Designing an antibody against a helical site on a plant Not protein

A helical surface that mixes acidic, basic and hydrophobic side chains poses a problem of placement: a binder must cover the nonpolar patches without stranding a charge or polar group beside the wrong partner. The target here is a CCR4-Not complex component, a Not N-terminal domain-containing protein from flowering plants (Mesangiospermae), and the sequence may represent a single domain. The binder is an antibody Fv. Nothing has been assayed; all structures and effects on binding are model predictions.

Target sequence: MLDPFRHGSQPKTPGRREIDRVLKKVQEGVEVFDSIWNKVYFTENANQKEKFEADLKKEIEKLQRYRDQIKTWIQSSEIKDKKKLVPLMSSLSWMLARLLNEK

Starting Fv: VH: EVQLVQSGAEVKKPGSSVKVSCKASGYTSTARRLHWVRQAPGQGLEWIGYIHRLHGNTKYAQKFQGRVTLTSDKSTSTAYMELSSLRSEDTAVYYCARAQPLQPVLDVWGQGTTVTVSS VL: DIQMTQSPSSLSASVGDRVTITCRASEHIGNYLSWYQQKPGKVPKLLIYNANFLEEGVPSRFSGSGSGTDFTLTISSLQPEDVATYYCQHLGGFTLTFGQGTRLEIK

Computed backbone of the complex, before any changes:
Amino acid sequence: MLDPFRHGSQPKTPGRREIDRVLKKVQEGVEVFDSIWNKVYFTENANQKEKFEADLKKEIEKLQRYRDQIKTWIQSSEIKDKKKLVPLMSSLSWMLARLLNEK
Amino acid sequence: EVQLVQSGAEVKKPGSSVKVSCKASGYTSTARRLHWVRQAPGQGLEWIGYIHRLHGNTKYAQKFQGRVTLTSDKSTSTAYMELSSLRSEDTAVYYCARAQPLQPVLDVWGQGTTVTVSS
Amino acid sequence: DIQMTQSPSSLSASVGDRVTITCRASEHIGNYLSWYQQKPGKVPKLLIYNANFLEEGVPSRFSGSGSGTDFTLTISSLQPEDVATYYCQHLGGFTLTFGQGTRLEIK
């Protein structure tokens, strides 16, 4: 049972379930990122390090896309409850900026 | 829920070594980044080092480089701090604490282990 | 090497007073500054993370502010149970830095 407003004529406002799904994916992605970052930092073999750096770049790009999605949601006037989004956006932004600046 | 439980108090002579354990229980996959911190009587908190429990990578404060070894045993979810060549100024409470990568804070602390170094 | 400098090193205040403790980082750390309370004989407890977010269960009289290099912890109305030493802390990558601590006592 589909409302035409929801599928083609409505602004793309996520429901609570979609927001919770993305929050969970961000947490999972941060754990994957942490594992790869440890490998990059502590690996001395140049060929292995280069491989891990490529893997790290892919994970950073995923996290940047989630950060950008969350930013769009925070800026939307149609999303009322931003309590979980604002702290997460802040933490992701500083994590990504710190890593780019220190590398 | 993650909990960190440390081994009991130790009394040691100068020149000896101490090995303190820190066992993680509960959701141990969230306790992979561990920091060790100590506090001498009447003094502030002092960072000793870091270990990643999954990969075994370590980083030590310069003051402790050469005297401290951090290790972990994945099968028992237990991390260890060994401090050698003990002297009286090593008398302190030693803590292990968890840091998560997204929120870089120490949000879960062990109960502390008192190490007394006396002649 | 980031240095964290707290001030004052100690202070005495009366119940109901507004208390302010400051922390200065030797270089820009964004909002990666947290505050801990350590009551006598207890393990340290996280109060504030990311400079101004209150940890769950922490009374609302506690607040944090600042970014970059200058940070403040405020207790809006001091209570007897707030007798403790307070520490600021930065975690940069893999290294951890604490301030020297501020001992807070009741007059």

Residues are numbered sequentially along each chain, not by an antibody convention. Binder residues are marked heavy-chain or light-chain, and unmarked residues belong to the target. Each candidate is made from, and compared with, the best design so far, called the reference.

The first candidate combines heavy-chain Asn57Asp and Leu102Tyr, and is predicted to be a looser binder than the reference. Originally, heavy-chain Asn57 in CDR-H2 rests against Phe42, and heavy-chain Leu102 in CDR-H3 against Val30, Ser91 and Leu92. The variant yields no reliable pose. Either the new charge or the bulkier ring could be responsible.

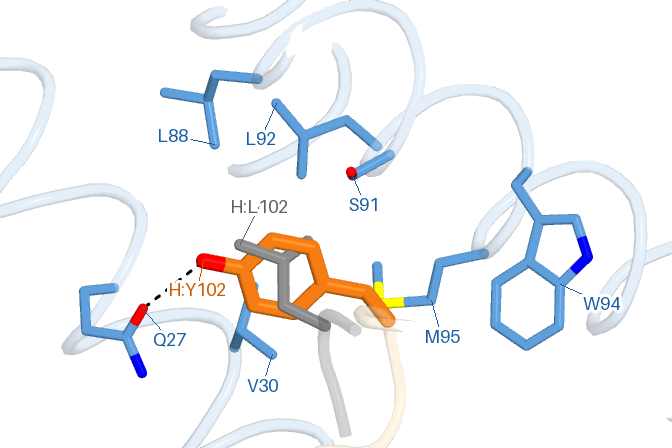
Heavy-chain Leu102Tyr near Val30, Ser91 and Leu92, with the old side chain gray, the new one orange and target residues blue. Here and below, any dashes link polar atoms that lie close in one sampled model; a bond that most other predictions lack is treated as absent in the text.

Light-chain Tyr32His with Gly92Met is classed as preserving predicted affinity. The CDR-L1 tyrosine lies against Trp94 and Arg98 and hydrogen-bonds to the Met95 backbone; histidine instead packs and hydrogen-bonds with Trp94. In CDR-L3, methionine covers Arg98, which glycine only grazed, perhaps making up for the smaller ring. The reference stays.

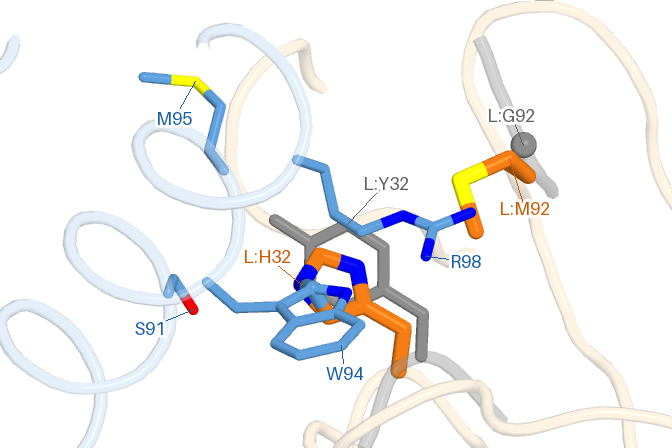
Light-chain Tyr32His and Gly92Met with Trp94, Met95 and Arg98.

For heavy-chain Pro101Asn with light-chain Phe53Trp, the computed result is poorer binding. The CDR-H3 proline sits against Val30 and Asp34, and the CDR-L2 phenylalanine against Pro87. With no dependable pose for the variant, a loosened loop and an oversized ring are both possible explanations.

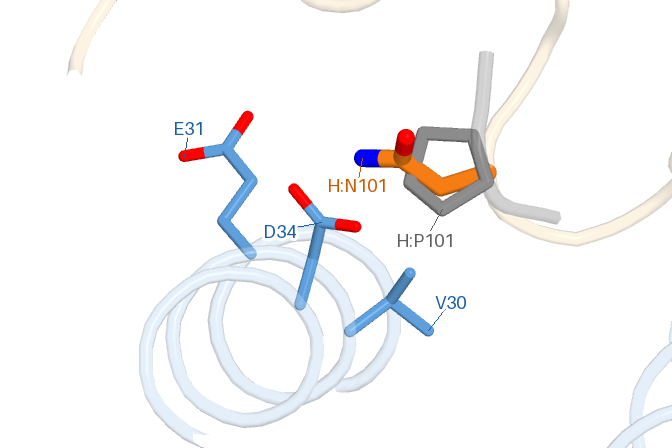
Heavy-chain Pro101Asn beside Val30, Glu31 and Asp34.

With light-chain Phe94Arg, the binder is expected to hold the target less avidly. This CDR-L3 phenylalanine nestles among Trp37, Asn38, Tyr41 and Phe42. The arginine variant cannot be placed with confidence, plausibly because a largely aromatic patch offers its charge no acidic partner.

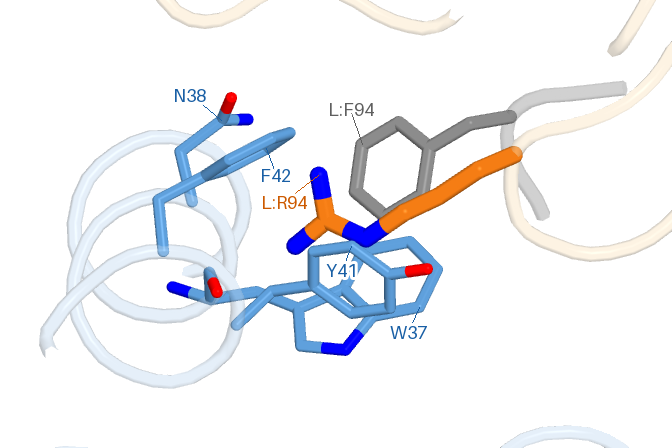
Light-chain Phe94Arg laid onto the earlier pose, among Trp37, Asn38, Tyr41 and Phe42.

The binder bearing heavy-chain Asn57Glu is predicted to engage less tightly. A carboxylate replaces the neutral amide that meets Phe42, and no convincing pose emerges. Both acids tried here accompany losses, which suggests that negative charge is unwelcome beside this ring.

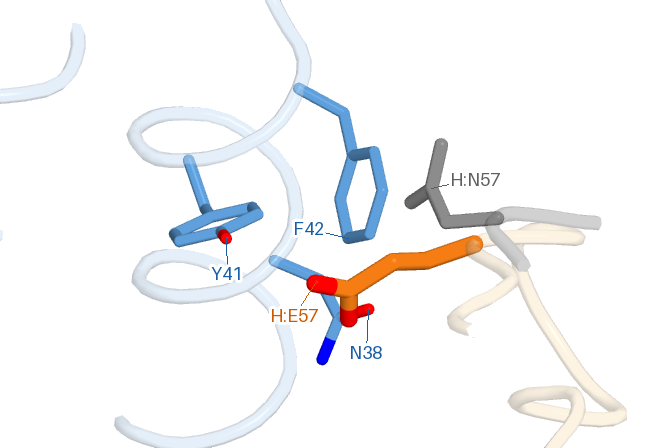
Heavy-chain Asn57Glu laid onto the earlier pose, near Asn38, Tyr41 and Phe42.

Light-chain Phe94Ile gives a binder modelled to be about as tight as the reference, which stays. Isoleucine gives up the Asn38 contact but still reaches Trp37, Tyr41 and Phe42. Set beside the arginine result, this implies that hydrophobic bulk matters more here than aromaticity.

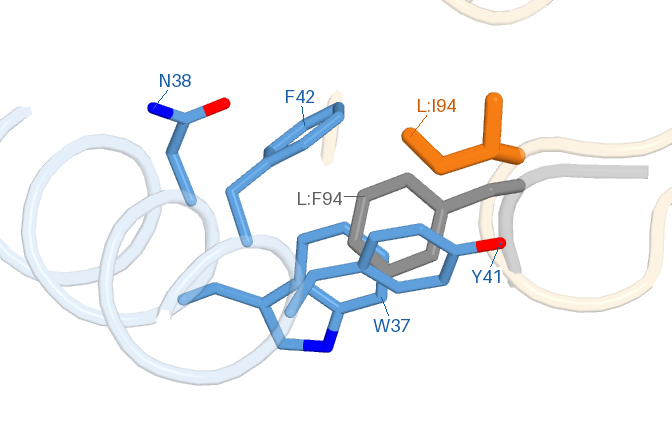
Light-chain Phe94Ile with Trp37, Asn38, Tyr41 and Phe42.

Heavy-chain Gln103Tyr with light-chain Tyr32Glu is classed as enhancing predicted affinity. The new CDR-H3 tyrosine lies against Ser91, which glutamine scarcely reached. The glutamate loses the bond to the Met95 backbone, but packs and hydrogen-bonds with Trp94 and forms a salt bridge with Arg98. Fuller packing and charge pairing may both help, and the two mutations enter the reference together.

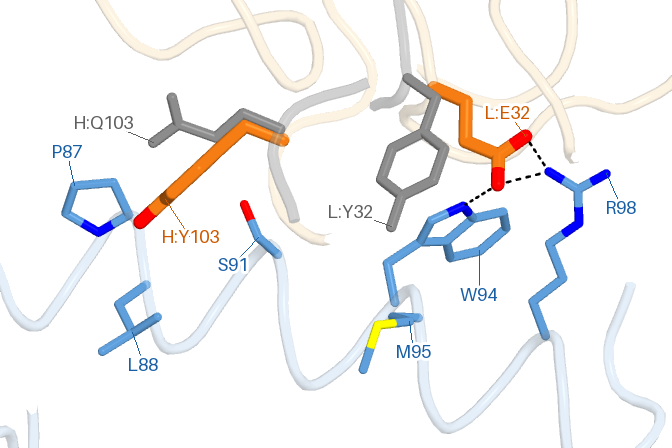
Light-chain Tyr32Glu and heavy-chain Gln103Tyr with Ser91, Trp94 and Arg98.

For heavy-chain Pro104Lys, the computed result is greatly improved binding. The proline has no steady target contact and the lysine only brushes Trp37, so direct contact explains little. Elsewhere, heavy-chain Arg32 gains packing with Glu31, heavy-chain His52 meets Ser35, and heavy-chain Gln100 hydrogen-bonds to Gln27, while some contacts with Asp34 and Phe42 lapse. Removing proline's backbone constraint may let CDR-H3 settle differently and reseat the Fv. This candidate becomes the reference.

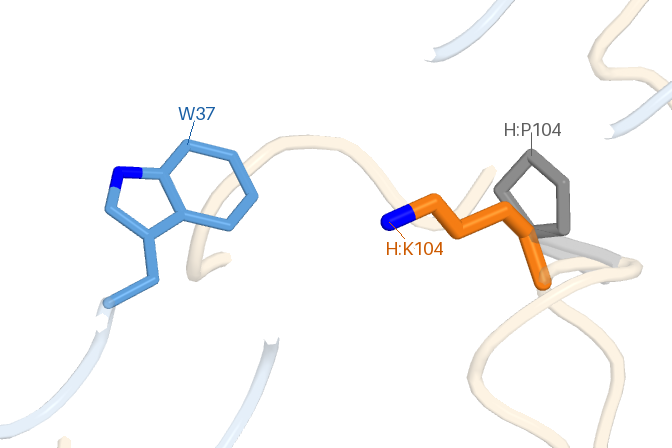
Heavy-chain Pro104Lys and Trp37.

With heavy-chain Ser29Tyr and light-chain Glu32Trp, the binder should, by prediction, be about as avid as the reference. The CDR-H1 serine's hydrogen bond to Glu31 disappears, as does the salt bridge to Arg98. Tryptophan, however, spreads over Trp94, Met95 and Arg98 and hydrogen-bonds to Ser91. Broad packing can apparently stand in for the charge pair. Neither mutation is kept.

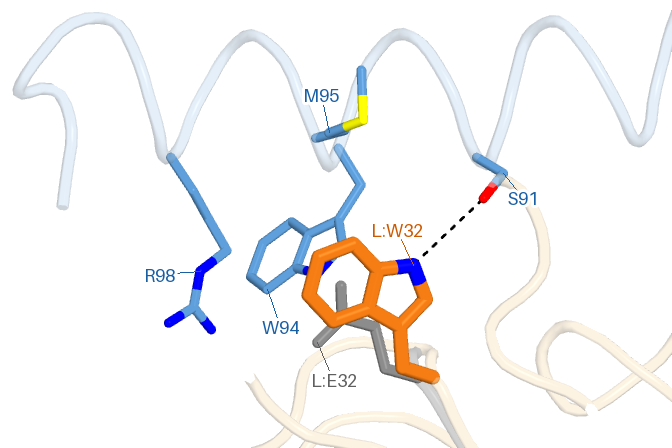
Light-chain Glu32Trp with Ser91, Trp94, Met95 and Arg98.

The binder bearing heavy-chain His52Tyr and light-chain Tyr49Ile is predicted to engage about as tightly as the reference. In CDR-H2, tyrosine retains the packing with Ser35 and Asn38 and adds hydrogen bonds to Asp34 and the Ser35 backbone. In the framework, isoleucine hardly reaches Pro87, which the original ring covered. Gain and loss may cancel, and the reference stands.

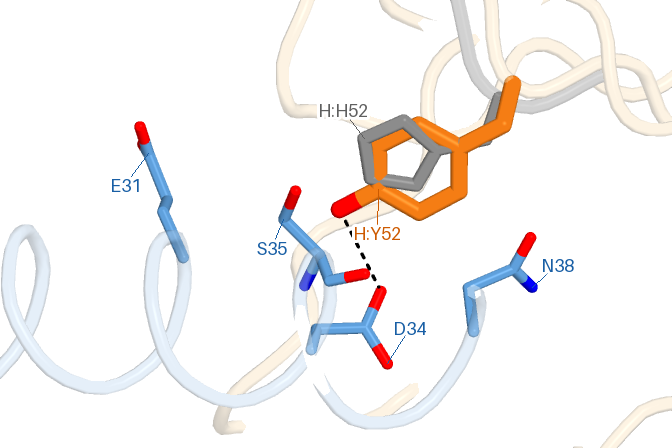
Heavy-chain His52Tyr with Asp34, Ser35 and Asn38.

Light-chain Asn31Asp with Tyr49Ala gives a binder modelled to be far looser. The CDR-L1 aspartate keeps asparagine's hydrogen bond to Ser90 and adds contacts with Trp94, but alanine leaves Pro87 altogether. Across the interface, heavy-chain Arg32 loses its packing and salt bridge with Glu31. Lost framework support or a poorly accommodated charge could shift the whole pose; local gains alone are a poor guide.

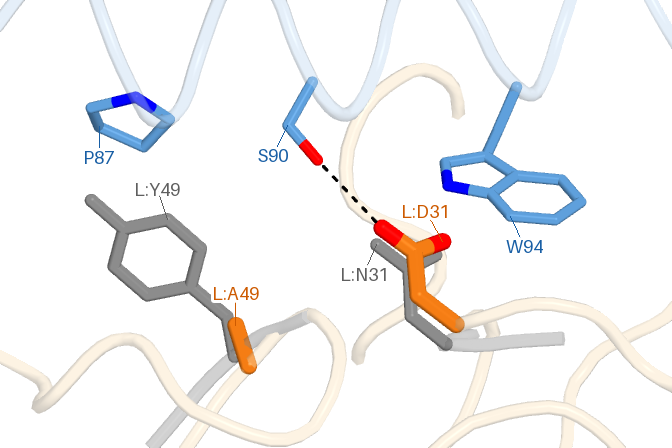
Light-chain Asn31Asp and Tyr49Ala with Pro87, Ser90 and Trp94.

Heavy-chain Leu54Ile with Tyr103Ala is classed as sharply lowering predicted affinity. The CDR-H2 change forfeits only a glancing contact with Ser35. The tyrosine, by contrast, spans Pro87, Leu88 and Ser91 in the reference, whereas alanine just grazes Ser91. The missing ring is the likelier cause, though it is not tested alone. Again heavy-chain Arg32 parts from Glu31.

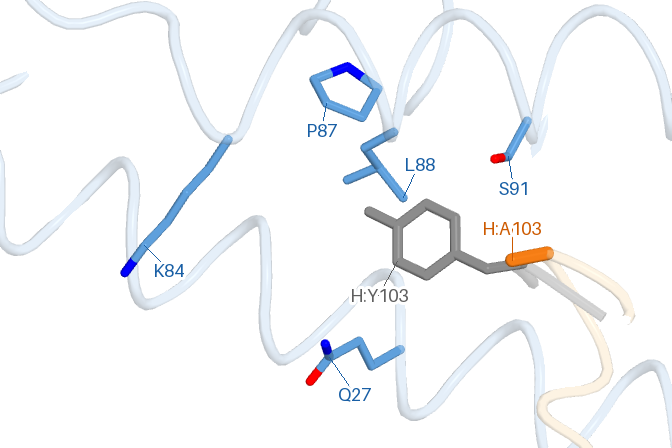
Heavy-chain Tyr103Ala near Pro87, Leu88 and Ser91.

For heavy-chain Arg53Pro with light-chain Asn31His, the computed result is improved binding. Heavy-chain position 53 has no steady target contact before or after, so any effect may come through the shape or charge of CDR-H2. Histidine trades the Ser90 hydrogen bond for packing with Trp94, and light-chain Asn50 and Phe53 also close on that indole. Enclosing it may outweigh the contacts lost at Ser35, Val86 and Pro87. Both mutations join the reference, with the credit unresolved.

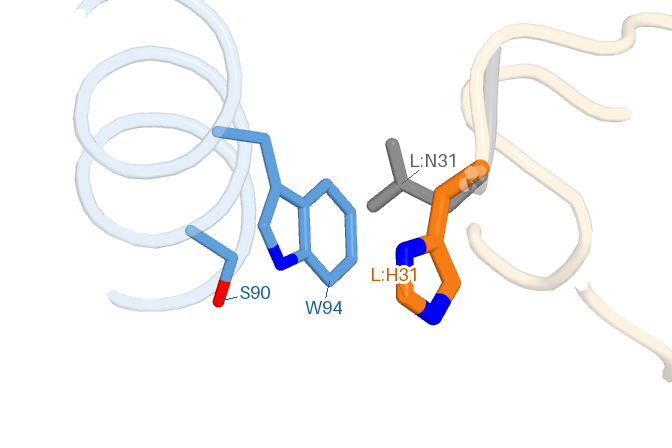
Light-chain Asn31His with Ser90 and Trp94.

With heavy-chain Ala31Ser, the binder is expected to be about as avid as the reference. The CDR-H1 alanine rests against Glu31, while serine only skims it. This small contact seems to contribute little, and alanine stays.

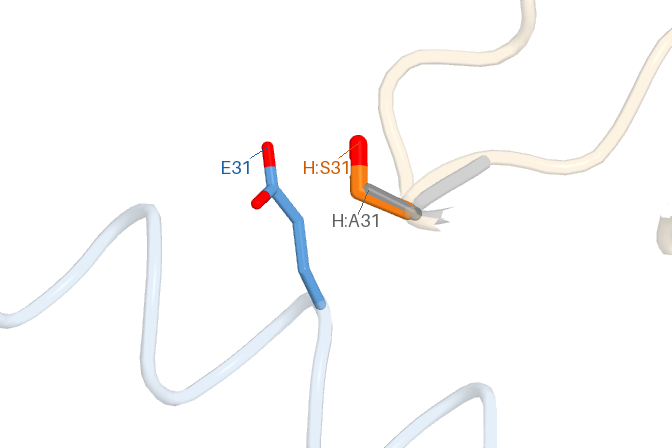
Heavy-chain Ala31Ser beside Glu31.

The binder bearing heavy-chain Arg33Tyr and light-chain Phe94Ile is predicted to engage less tightly. The CDR-H1 tyrosine packs with Asp34 and Asn38 and hydrogen-bonds to the latter, but cannot reproduce arginine's salt bridge to Asp34. Of phenylalanine's partners Trp37, Asn38 and Tyr41, isoleucine retains only Tyr41, and three light-chain residues slip off Trp94. Isoleucine was tolerated earlier, which casts suspicion on the lost salt bridge, although the background has since changed.

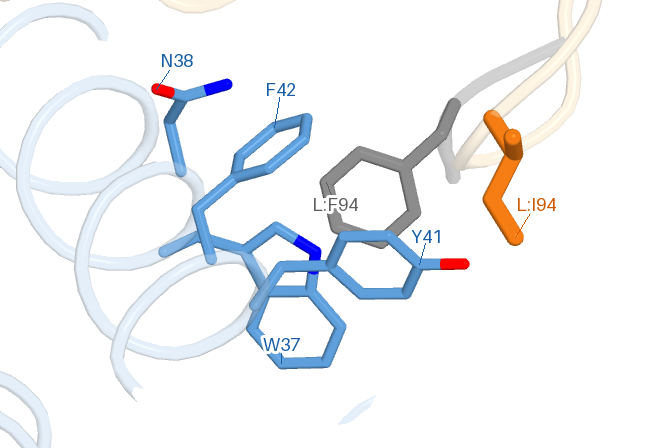
Light-chain Phe94Ile in this candidate, with Trp37, Asn38, Tyr41 and Phe42.

Heavy-chain Tyr103Asp with light-chain Phe94Pro gives a binder modelled to be far looser. One ring is taken from Ser91 and another from Trp37, Asn38 and Tyr41, and no reliable pose remains. A short acid and a backbone-constraining proline probably cannot supply that packing, but their effects cannot be separated.

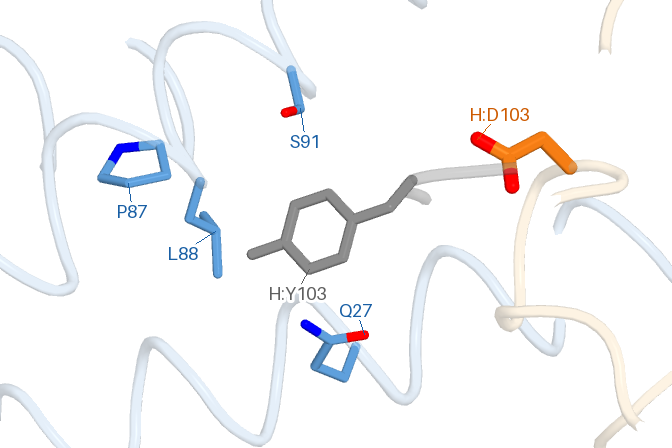
Heavy-chain Tyr103Asp laid onto the earlier pose, near Pro87, Leu88 and Ser91.

Heavy-chain Leu102Ser with light-chain Asn50Leu is classed as preserving predicted affinity. Serine surrenders leucine's packing with Val30, Leu88, Ser91 and Leu92, and hydrogen-bonds to Ser91 through its backbone. In CDR-L2, the new leucine lies against Pro87 and Ser91, where asparagine bonded to Ser91 and met Trp94. The chains may be exchanging polar and nonpolar roles around Ser91. The reference is unchanged.

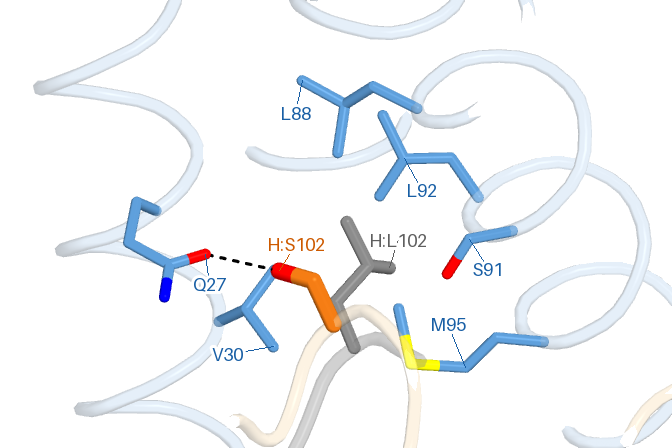
Heavy-chain Leu102Ser with Val30, Leu88, Ser91 and Leu92.

With heavy-chain Ala31Arg and Gln100His, the binder is expected to be about as avid as the reference. Arginine packs against Glu31 as alanine did, without forming a salt bridge, and the CDR-H3 histidine loses glutamine's hydrogen bond to Gln27. Opposite charges that lie close need not pair. Neither mutation is kept.

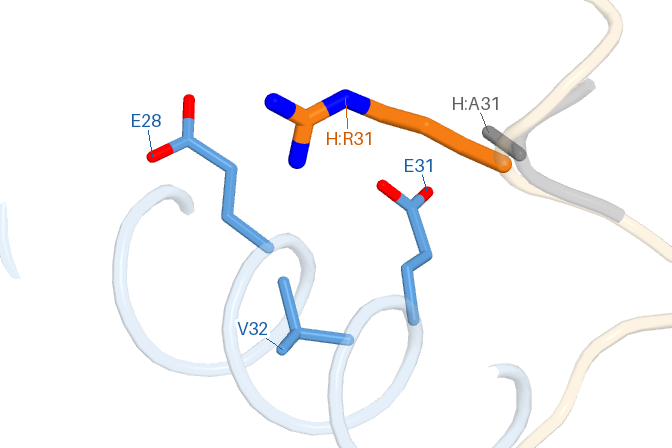
Heavy-chain Ala31Arg near Glu28, Glu31 and Val32.

The best design therefore carries heavy-chain Arg53Pro, Gln103Tyr and Pro104Lys, with light-chain Asn31His and Tyr32Glu. It has a confidently modelled interface and is predicted to bind far better than the starting Fv.

Final Fv: VH: EVQLVQSGAEVKKPGSSVKVSCKASGYTSTARRLHWVRQAPGQGLEWIGYIHPLHGNTKYAQKFQGRVTLTSDKSTSTAYMELSSLRSEDTAVYYCARAQPLYKVLDVWGQGTTVTVSS VL: DIQMTQSPSSLSASVGDRVTITCRASEHIGHELSWYQQKPGKVPKLLIYNANFLEEGVPSRFSGSGSGTDFTLTISSLQPEDVATYYCQHLGGFTLTFGQGTRLEIK

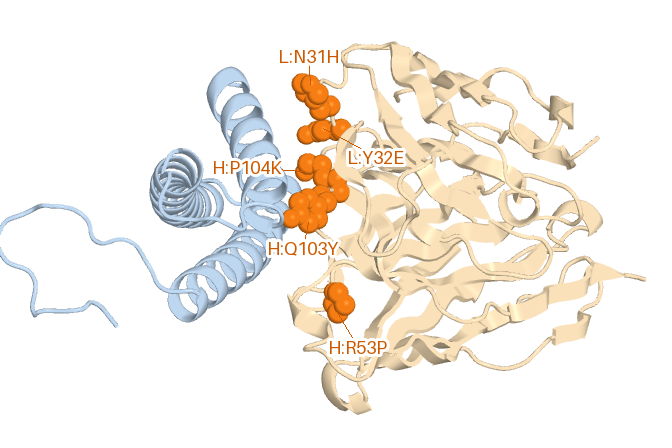
The whole final complex, with the target pale blue, the binder pale orange and side chains that differ from the start as orange spheres.

The predictions favor positive charge opposite the target's acids: heavy-chain Arg32 at Glu31 and heavy-chain Arg33 at Asp34. They favor a sizeable hydrophobic residue at light-chain 94 against Trp37 and Tyr41, an aromatic ring at heavy-chain 103 against Ser91, and light-chain Tyr49 over Pro87. Trp94 appears best enclosed by light-chain His31, Asn50 and Phe53, while Arg98 accepts either glutamate or tryptophan at light-chain 32. Heavy-chain Pro101 and Leu102 cover Val30, though the leucine can be replaced in at least one pairing. Lysine in place of proline at heavy-chain 104 brings the clearest single gain, despite making little contact itself.

The predictions disfavor acids at heavy-chain 57 and arginine or, less certainly, proline at light-chain 94. Paired mutations also caution against small residues at heavy-chain 103 or light-chain 49, and against giving up the salt bridge to Asp34.